# A helical minibinder against ribosomal protein uL18

The target was uL18 from Malacoplasma penetrans, a protein of the large ribosomal subunit.

Target sequence: MKNINLNRKEKRTERHKKVLRKFRKIDNDLPRLRITKTNQHIFAQLLDDNKNIVIASSSSVQLKLANGNIENSKKVGEDIAKKAISKKIKAINFDCGGSKYHGRVSALADAARKTGLKF

The starting design was a 65-residue minibinder with three helices.

Starting sequence: DEFLERFSYIVNQLVADKKAGRLNQDPKTIRELISIARYYARTEKSPEIRRDYREYRRMLLEVLQ

The predicted pose of the binder on its target:
Amino acid sequence: MKNINLNRKEKRTERHKKVLRKFRKIDNDLPRLRITKTNQHIFAQLLDDNKNIVIASSSSVQLKLANGNIENSKKVGEDIAKKAISKKIKAINFDCGGSKYHGRVSALADAARKTGLKF
Amino acid sequence: DEFLERFSYIVNQLVADKKAGRLNQDPKTIRELISIARYYARTEKSPEIRRDYREYRRMLLEVLQ
């Protein structure tokens, strides 16, 4: 026996999903730029999910920076974008790994866009 | 779980587009996202998830400005 609340919830969920479909679809052919961070550092990986490989990576550790603050996050963003472009990759899917687009993550992403990545 | 991930991706992208001066989205659709965030900020069982939706709602309101 179906619960009346379950039917209403199912309809509402589908309406909400329909709203989200109005926004950019993830293109499975594009590499994914995944951002992760710790308290001290920030990391960027360019992933080919179709081949299950890491195309390129950068981090505040790889660049030998003292930390992953906002200024250094910009450097990581520039670095990963340069690496992607050298491999003829101009468009990517941005994945901030559950982090919100502000602070260190937004600084990295903004720098990557300014360097030439499209997302 | 999957819905929240996609919702957060969309909100983060809208904020990025707004900061870059590249926002090209119907304000009505952004208001629909605000309504969705408001709904889950009230109804989600996890206090942490409710807070996330409250934050996303605030971010979306700033996008409209």

The site had two parts. One followed a target helix from Arg12 to Lys22 and on to Phe23, mixing basic side chains with the hydrophobic Val19 and Leu20. The other centred on a target loop bearing Lys100 and Tyr101, near the strand residue Phe94. The binder's first helix spanned both parts, its second lay along the target helix, and its third met Lys100.

All structures and binding outcomes here were predictions from modelled interfaces, and none was measured. Each mutant was made from the running best, initially the starting design, and compared with it. Edits always refer to binder residues.

## 1. Phe3Thr

Phe3, near the beginning of the binder's first helix, rested against the target's His16, Lys17 and Leu20. Taken alone, Phe3Thr was predicted to bind less tightly than the running best, and it was set aside.

The mutant could not be placed reliably on the target. Threonine is short and branches close to the backbone, so it probably could not cover the three side chains that the phenyl ring had spanned.

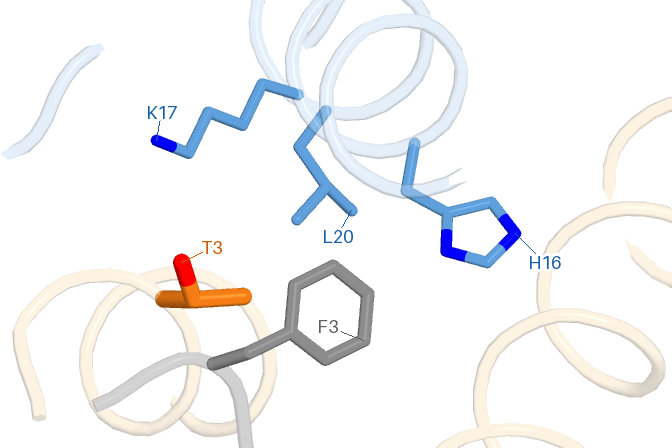
Phe3Thr beside the target's His16, Lys17 and Leu20, with the old side chain in gray, the new one in orange and target residues in blue. These views use one predicted model apiece and draw its polar contacts as dashes; some don't hold up in repeat predictions, and the text doesn't count them.

## 2. Phe7Gly

One turn along the same helix, Phe7 also leaned on the target's Leu20. The Phe7Gly mutant was expected to lose affinity and was not kept.

Its position on the target was uncertain. Glycine removes the side chain altogether and makes a helix more flexible, and either effect could have undermined the hydrophobic cluster around that leucine.

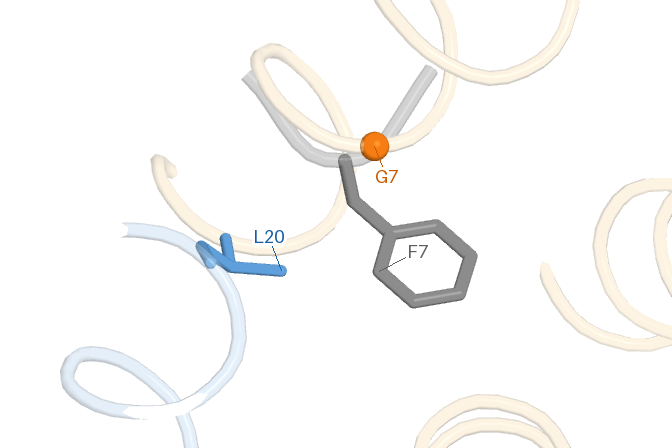
Phe7Gly, laid onto the earlier design's pose, with the target's Leu20.

## 3. Ile10Val

Ile10, in the middle of the first helix, touched the target's Leu20 and Phe23. The sequence containing Ile10Val bound with about the same computed tightness, and the running best retained isoleucine.

Valine reached both of the same target residues. A branched hydrophobic side chain seemed to be enough here, with little depending on isoleucine's extra carbon.

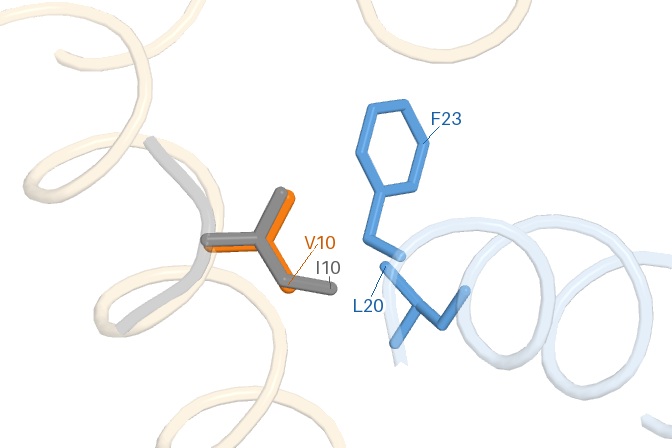
Ile10Val with the target's Leu20 and Phe23.

## 4. Ile36Arg

Ile36, in the binder's second helix, lay against the target's His16 and Val19. Relative to the running best, Ile36Arg was predicted to bind worse, and it was dropped.

No dependable arrangement of the complex emerged. Arginine replaced a compact hydrophobic group with a long cationic one, plausibly a poor match for a valine on a helix already rich in positive charge.

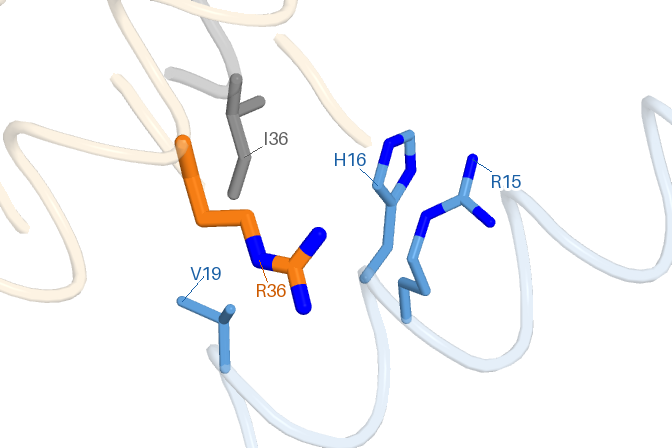
Ile36Arg with the target's Arg15, His16 and Val19.

## 5. Tyr9His

Tyr9, in the first helix, only grazed the target's Phe94. In the model, Tyr9His seemed to disfavor complex formation, so tyrosine stayed.

The mutant's binding geometry was unresolved, and the faint original contact did not explain the loss. The smaller, more polar imidazole may have been less suited to this spot than a six-membered aromatic ring.

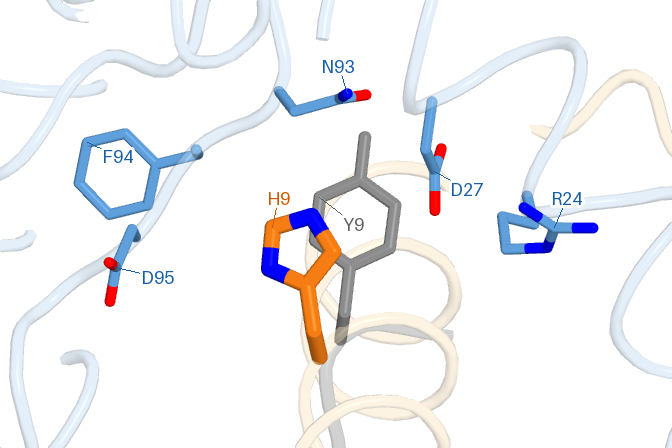
Tyr9His with the target's Arg24, Asp27, Asn93, Phe94 and Asp95.

## 6. Tyr56Arg

Tyr56, in the third helix, lay against the target's Lys100, which also formed a salt bridge with the binder's Asp52. On its own, Tyr56Arg was computed to bind less tightly than the running best and was discarded.

The model gave no trustworthy placement. An aromatic ring can shelter a lysine's hydrocarbon chain and attract its charge, whereas arginine would probably have repelled it.

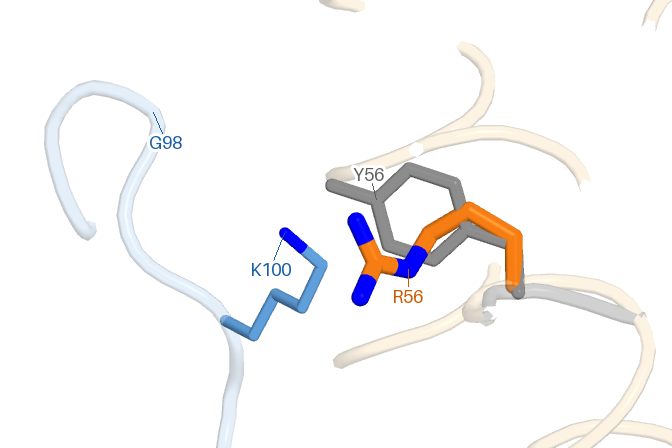
Tyr56Arg, laid onto the earlier design's pose, with the target's Gly98 and Lys100.

## 7. Asn12Met

Asn12, in the first helix, touched the target's Tyr101 and made a hydrogen bond to its backbone. The Asn12Met mutant was predicted to lose affinity, and asparagine was retained.

The complex could not be modelled with confidence. Methionine has no amide to offer an exposed loop backbone, so loss of the hydrogen bond was a likely cause, though its greater length may also have mattered.

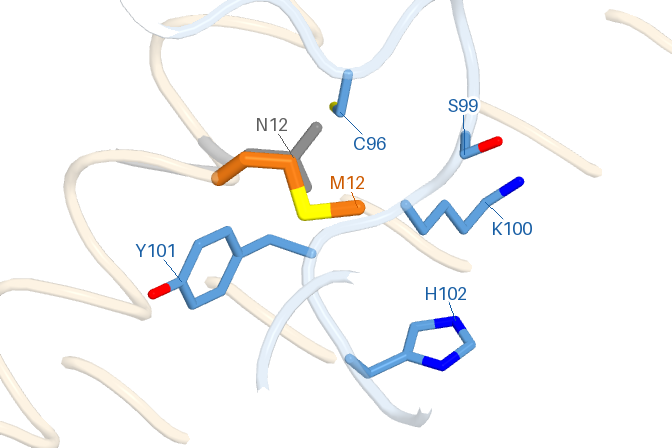
Asn12Met, laid onto the earlier design's pose, with the target's Cys96, Ser99, Lys100, Tyr101 and His102.

## 8. Tyr9Phe

This edit removed only the hydroxyl of Tyr9, the binder residue that brushed the target's Phe94. The sequence containing Tyr9Phe bound with essentially unchanged tightness in the prediction, and it was not carried forward.

Phenylalanine settled against the target's Ile26, Asn93 and Phe94, but the wider contact brought no evident gain. Together with the histidine mutant, this suggested that the six-membered ring mattered and the hydroxyl did not.

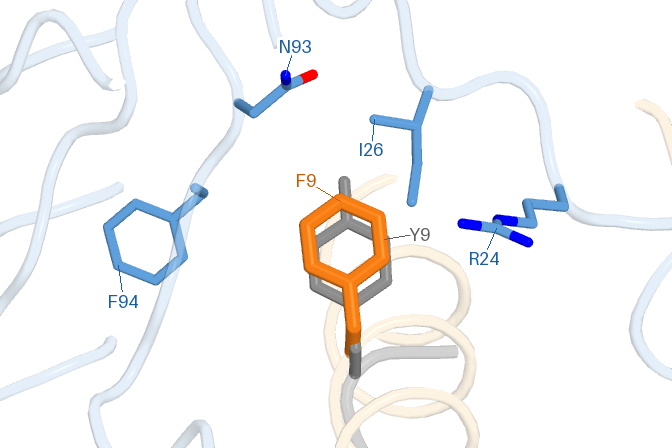
Tyr9Phe with the target's Arg24, Ile26, Asn93 and Phe94.

## 9. Arg6Glu

Arg6, in the first helix, lay on the target's Leu20 and donated a hydrogen bond to its backbone. Relative to the running best, Arg6Glu was predicted to bind far better, and it became the new running best.

Glutamate still touched Leu20 and now met the target's Arg24 in a salt bridge. The binder also shifted. Its Leu4 reached the target's Lys100, while its Glu5 hydrogen-bonded to the backbone of the target's Cys96 and approached the like-charged Asp95. Removing a positive charge from this basic neighborhood plausibly helped, but the contributions of that removal, the salt bridge and the shift could not be separated.

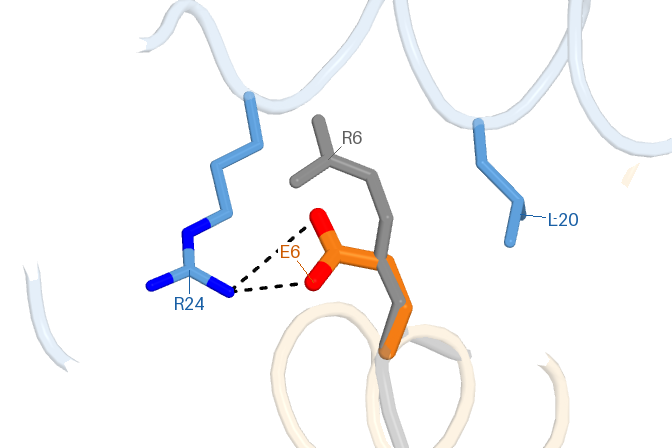
Arg6Glu with the target's Leu20 and Arg24, the old binder laid onto the new pose.

## 10. Ala16Met

Ala16, late in the first helix, had touched the target's Tyr101 in the starting design but had no consistent partner in the running best. Ala16Met seemed to favor complex formation in the model, and the running best became Arg6Glu/Ala16Met.

Methionine reached the target's Phe94, Tyr101, Arg113 and Phe119. Its flexible, nonpolar chain probably filled space among the aromatic rings that alanine had left empty. The binder moved again, giving up the recent contacts of its Leu4 and Glu5. Its Asn12 gained a contact with the target's Cys96 and a hydrogen bond to the Ser99 backbone, and its Gln13 bonded to the backbone of the target's Phe94.

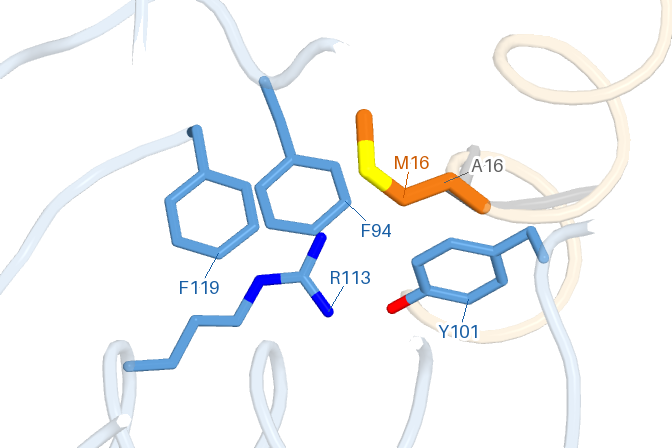
Ala16Met with the target's Phe94, Tyr101, Arg113 and Phe119, the old binder laid onto the new pose.

## 11. Glu6Ile

In the running best, the binder's Glu6 touched the target's Leu20 but no longer showed the salt bridge to Arg24. Taken alone, Glu6Ile was predicted to bind far less tightly, and glutamate stayed.

Isoleucine preserved the Leu20 contact, while the binder's Glu32 lost touch with the target's Val19. These small changes hardly accounted for so large a loss. A branched, wholly nonpolar side chain may have been ill suited to a position bordering charged target residues.

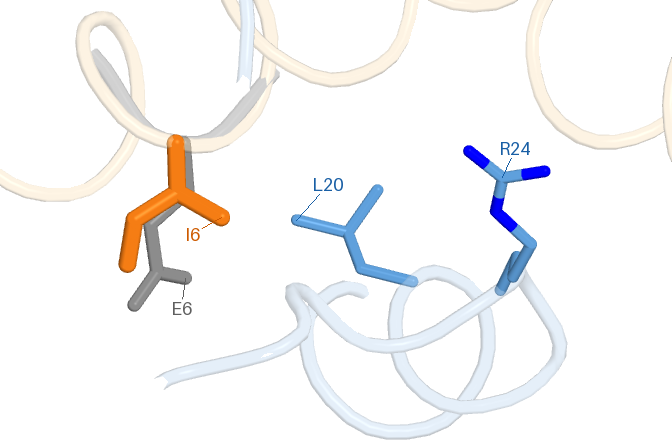
Glu6Ile with the target's Leu20 and Arg24.

## 12. Glu6Gln

This edit gave the binder's Glu6, still against the target's Leu20, a neutral amide of similar shape. The Glu6Gln mutant was expected to keep roughly the affinity of the running best, which remained unchanged.

Glutamine made only glancing contact with Leu20. Neither close packing there nor a negative charge therefore appeared essential in this background. The four residues tried were consistent with a preference for a polar, non-cationic side chain at position 6.

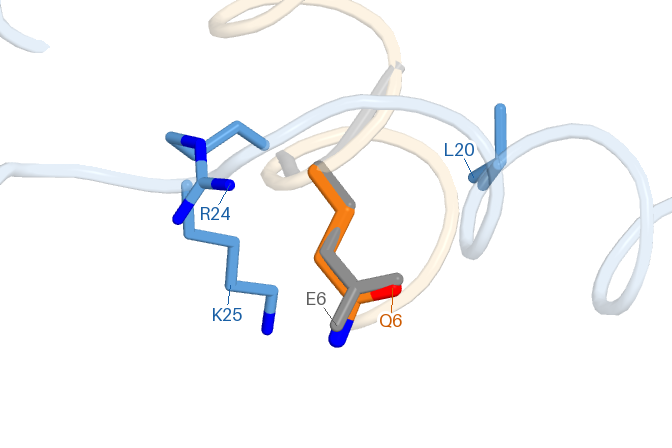
Glu6Gln with the target's Leu20, Arg24 and Lys25.

## 13. Lys19Pro

Lys19, near the end of the binder's first helix, lay against the target's Tyr101. The sequence containing Lys19Pro bound more loosely in the prediction and was not kept.

Proline left Tyr101 and just brushed the target's Arg113. The binder's Asp52 gained packing against the target's Lys100, and its Met59 against Tyr101, without making up the loss. Proline lacks both lysine's reach and a backbone amide hydrogen, so it probably cost a contact and disturbed the helix end.

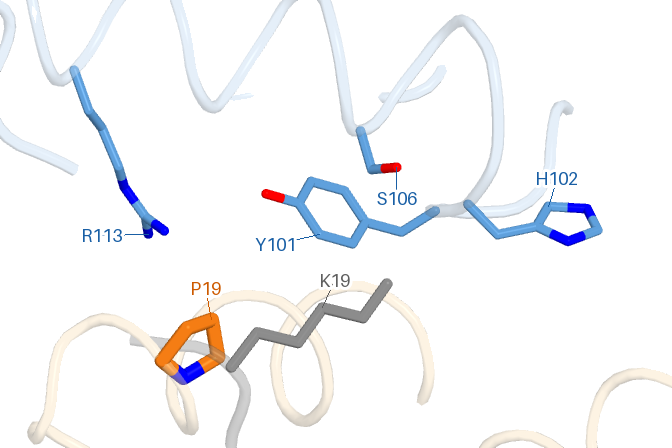
Lys19Pro with the target's Tyr101, His102, Ser106 and Arg113.

## 14. Gln13Asn

Gln13, in the first helix, made a hydrogen bond to the backbone of the target's Phe94. Relative to the running best, Gln13Asn was predicted to bind better, and the running best became Arg6Glu/Gln13Asn/Ala16Met.

Asparagine lost that bond and scarcely reached Phe94, so the contacts did not explain the gain. One possibility was that the shorter side chain fitted more easily between the binder's Asn12 and Met16.

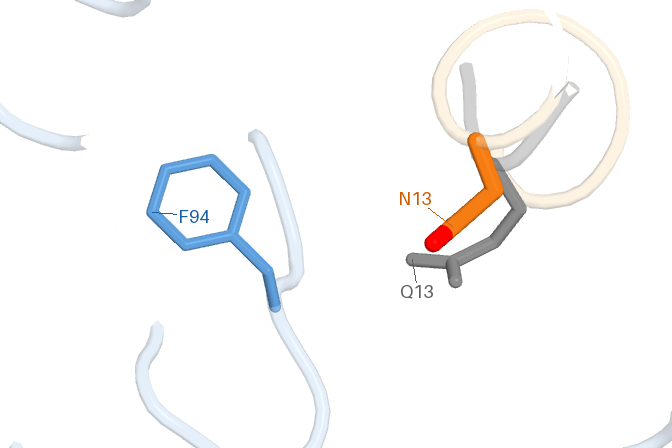
Gln13Asn with the target's Phe94.

## 15. Phe7Met

The binder's Phe7 still rested on the target's Leu20. In the model, Phe7Met seemed to strongly disfavor complex formation, and it was set aside.

Methionine found no stable partner on the target, and the binder shifted. Its Tyr9, Thr29 and Glu32 lost their respective contacts with the target's Ile26, Lys22 and Val19. Since glycine had also fared worse, the rigid bulk of the ring, beyond hydrophobicity alone, probably helped to seat both helices.

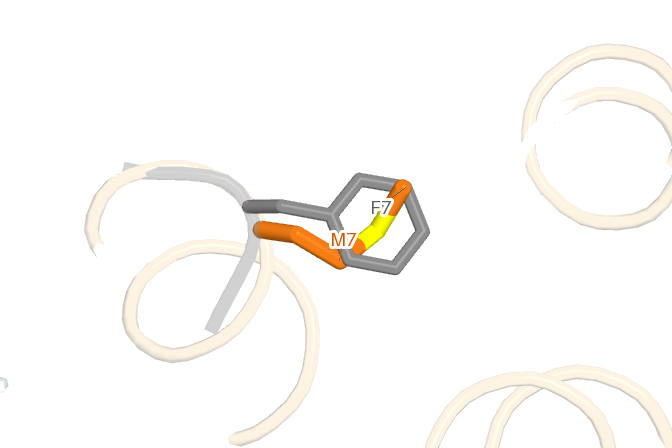
Phe7Met, with the old binder laid onto the new pose and no target residue near enough to be drawn.

## 16. Leu14Met

Leu14, in the first helix, was one of several binder residues surrounding the target's Phe23. Taken alone, Leu14Met was predicted to bind far less tightly than the running best, so leucine stayed.

Methionine did not hold the contact. The binder's Val15, Thr29 and Glu32 also came away from the target's Tyr101, Lys22 and Val19, respectively. A new salt bridge from binder Asp17 to target Lys25 and a hydrogen bond from binder Tyr56 to the target's Gly98 backbone did not compensate. Leucine's forked shape probably fitted the ring better than an unbranched chain.

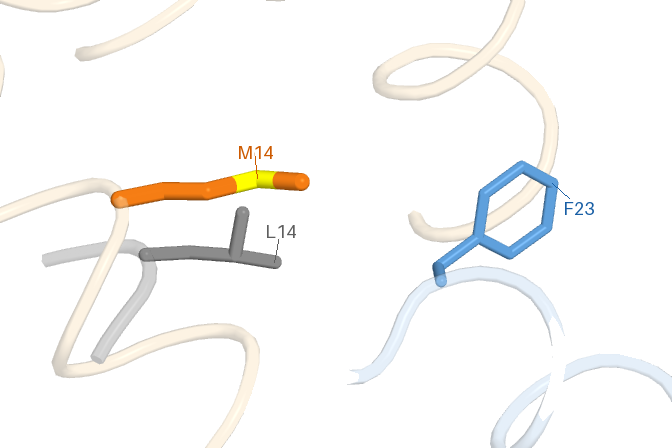
Leu14Met with the target's Phe23.

## What the target asked of a binder

The overall best design was Arg6Glu/Gln13Asn/Ala16Met, predicted to bind far better than the starting design and modelled with a confident interface.

Final sequence: DEFLEEFSYIVNNLVMDKKAGRLNQDPKTIRELISIARYYARTEKSPEIRRDYREYRRMLLEVLQ

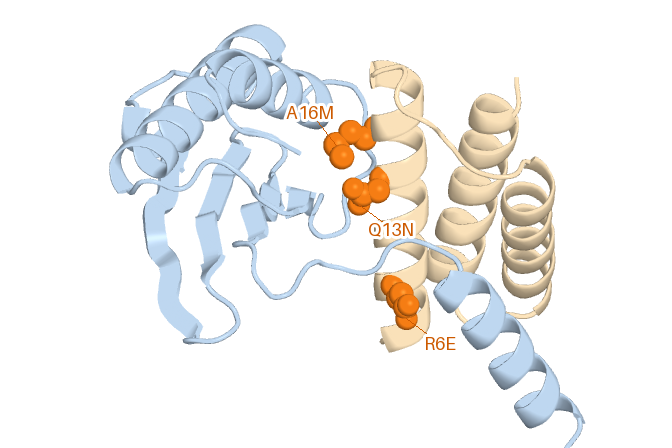
The final complex, with the target in pale blue, the binder in pale orange and the side chains that differ from the start as orange spheres.

Along the target helix, the predictions favored well-fitted hydrophobic side chains: binder Phe3 and Phe7 on Leu20, isoleucine or valine at position 10, Leu14 on Phe23, and Ile36 against His16 and Val19. Binder Glu32, Tyr39 and Tyr40 added polar links to the target's Lys22, Arg12 and His16, respectively, though none was tested by an edit.

In the other part of the site, the predictions favored binder Asn12 for hydrogen bonds to the loop backbone, Met16 among the target's aromatic rings and Lys19 against Tyr101. They preferred asparagine to glutamine at binder position 13 and accepted tyrosine or phenylalanine at position 9. The target's Lys100 was held by the ring of binder Tyr56 and the untested Asp52, Glu55 and Met59.

At binder position 6, the predictions favored glutamate or glutamine over arginine or isoleucine. They also argued against arginine at positions 36 and 56, proline at 19, histidine at 9 and small residues in place of Phe3 or Phe7. Methionine was favored where it could fill an opening, as at position 16, and disfavored where it displaced a fitted ring, branch or amide, as at 7, 14 and 12.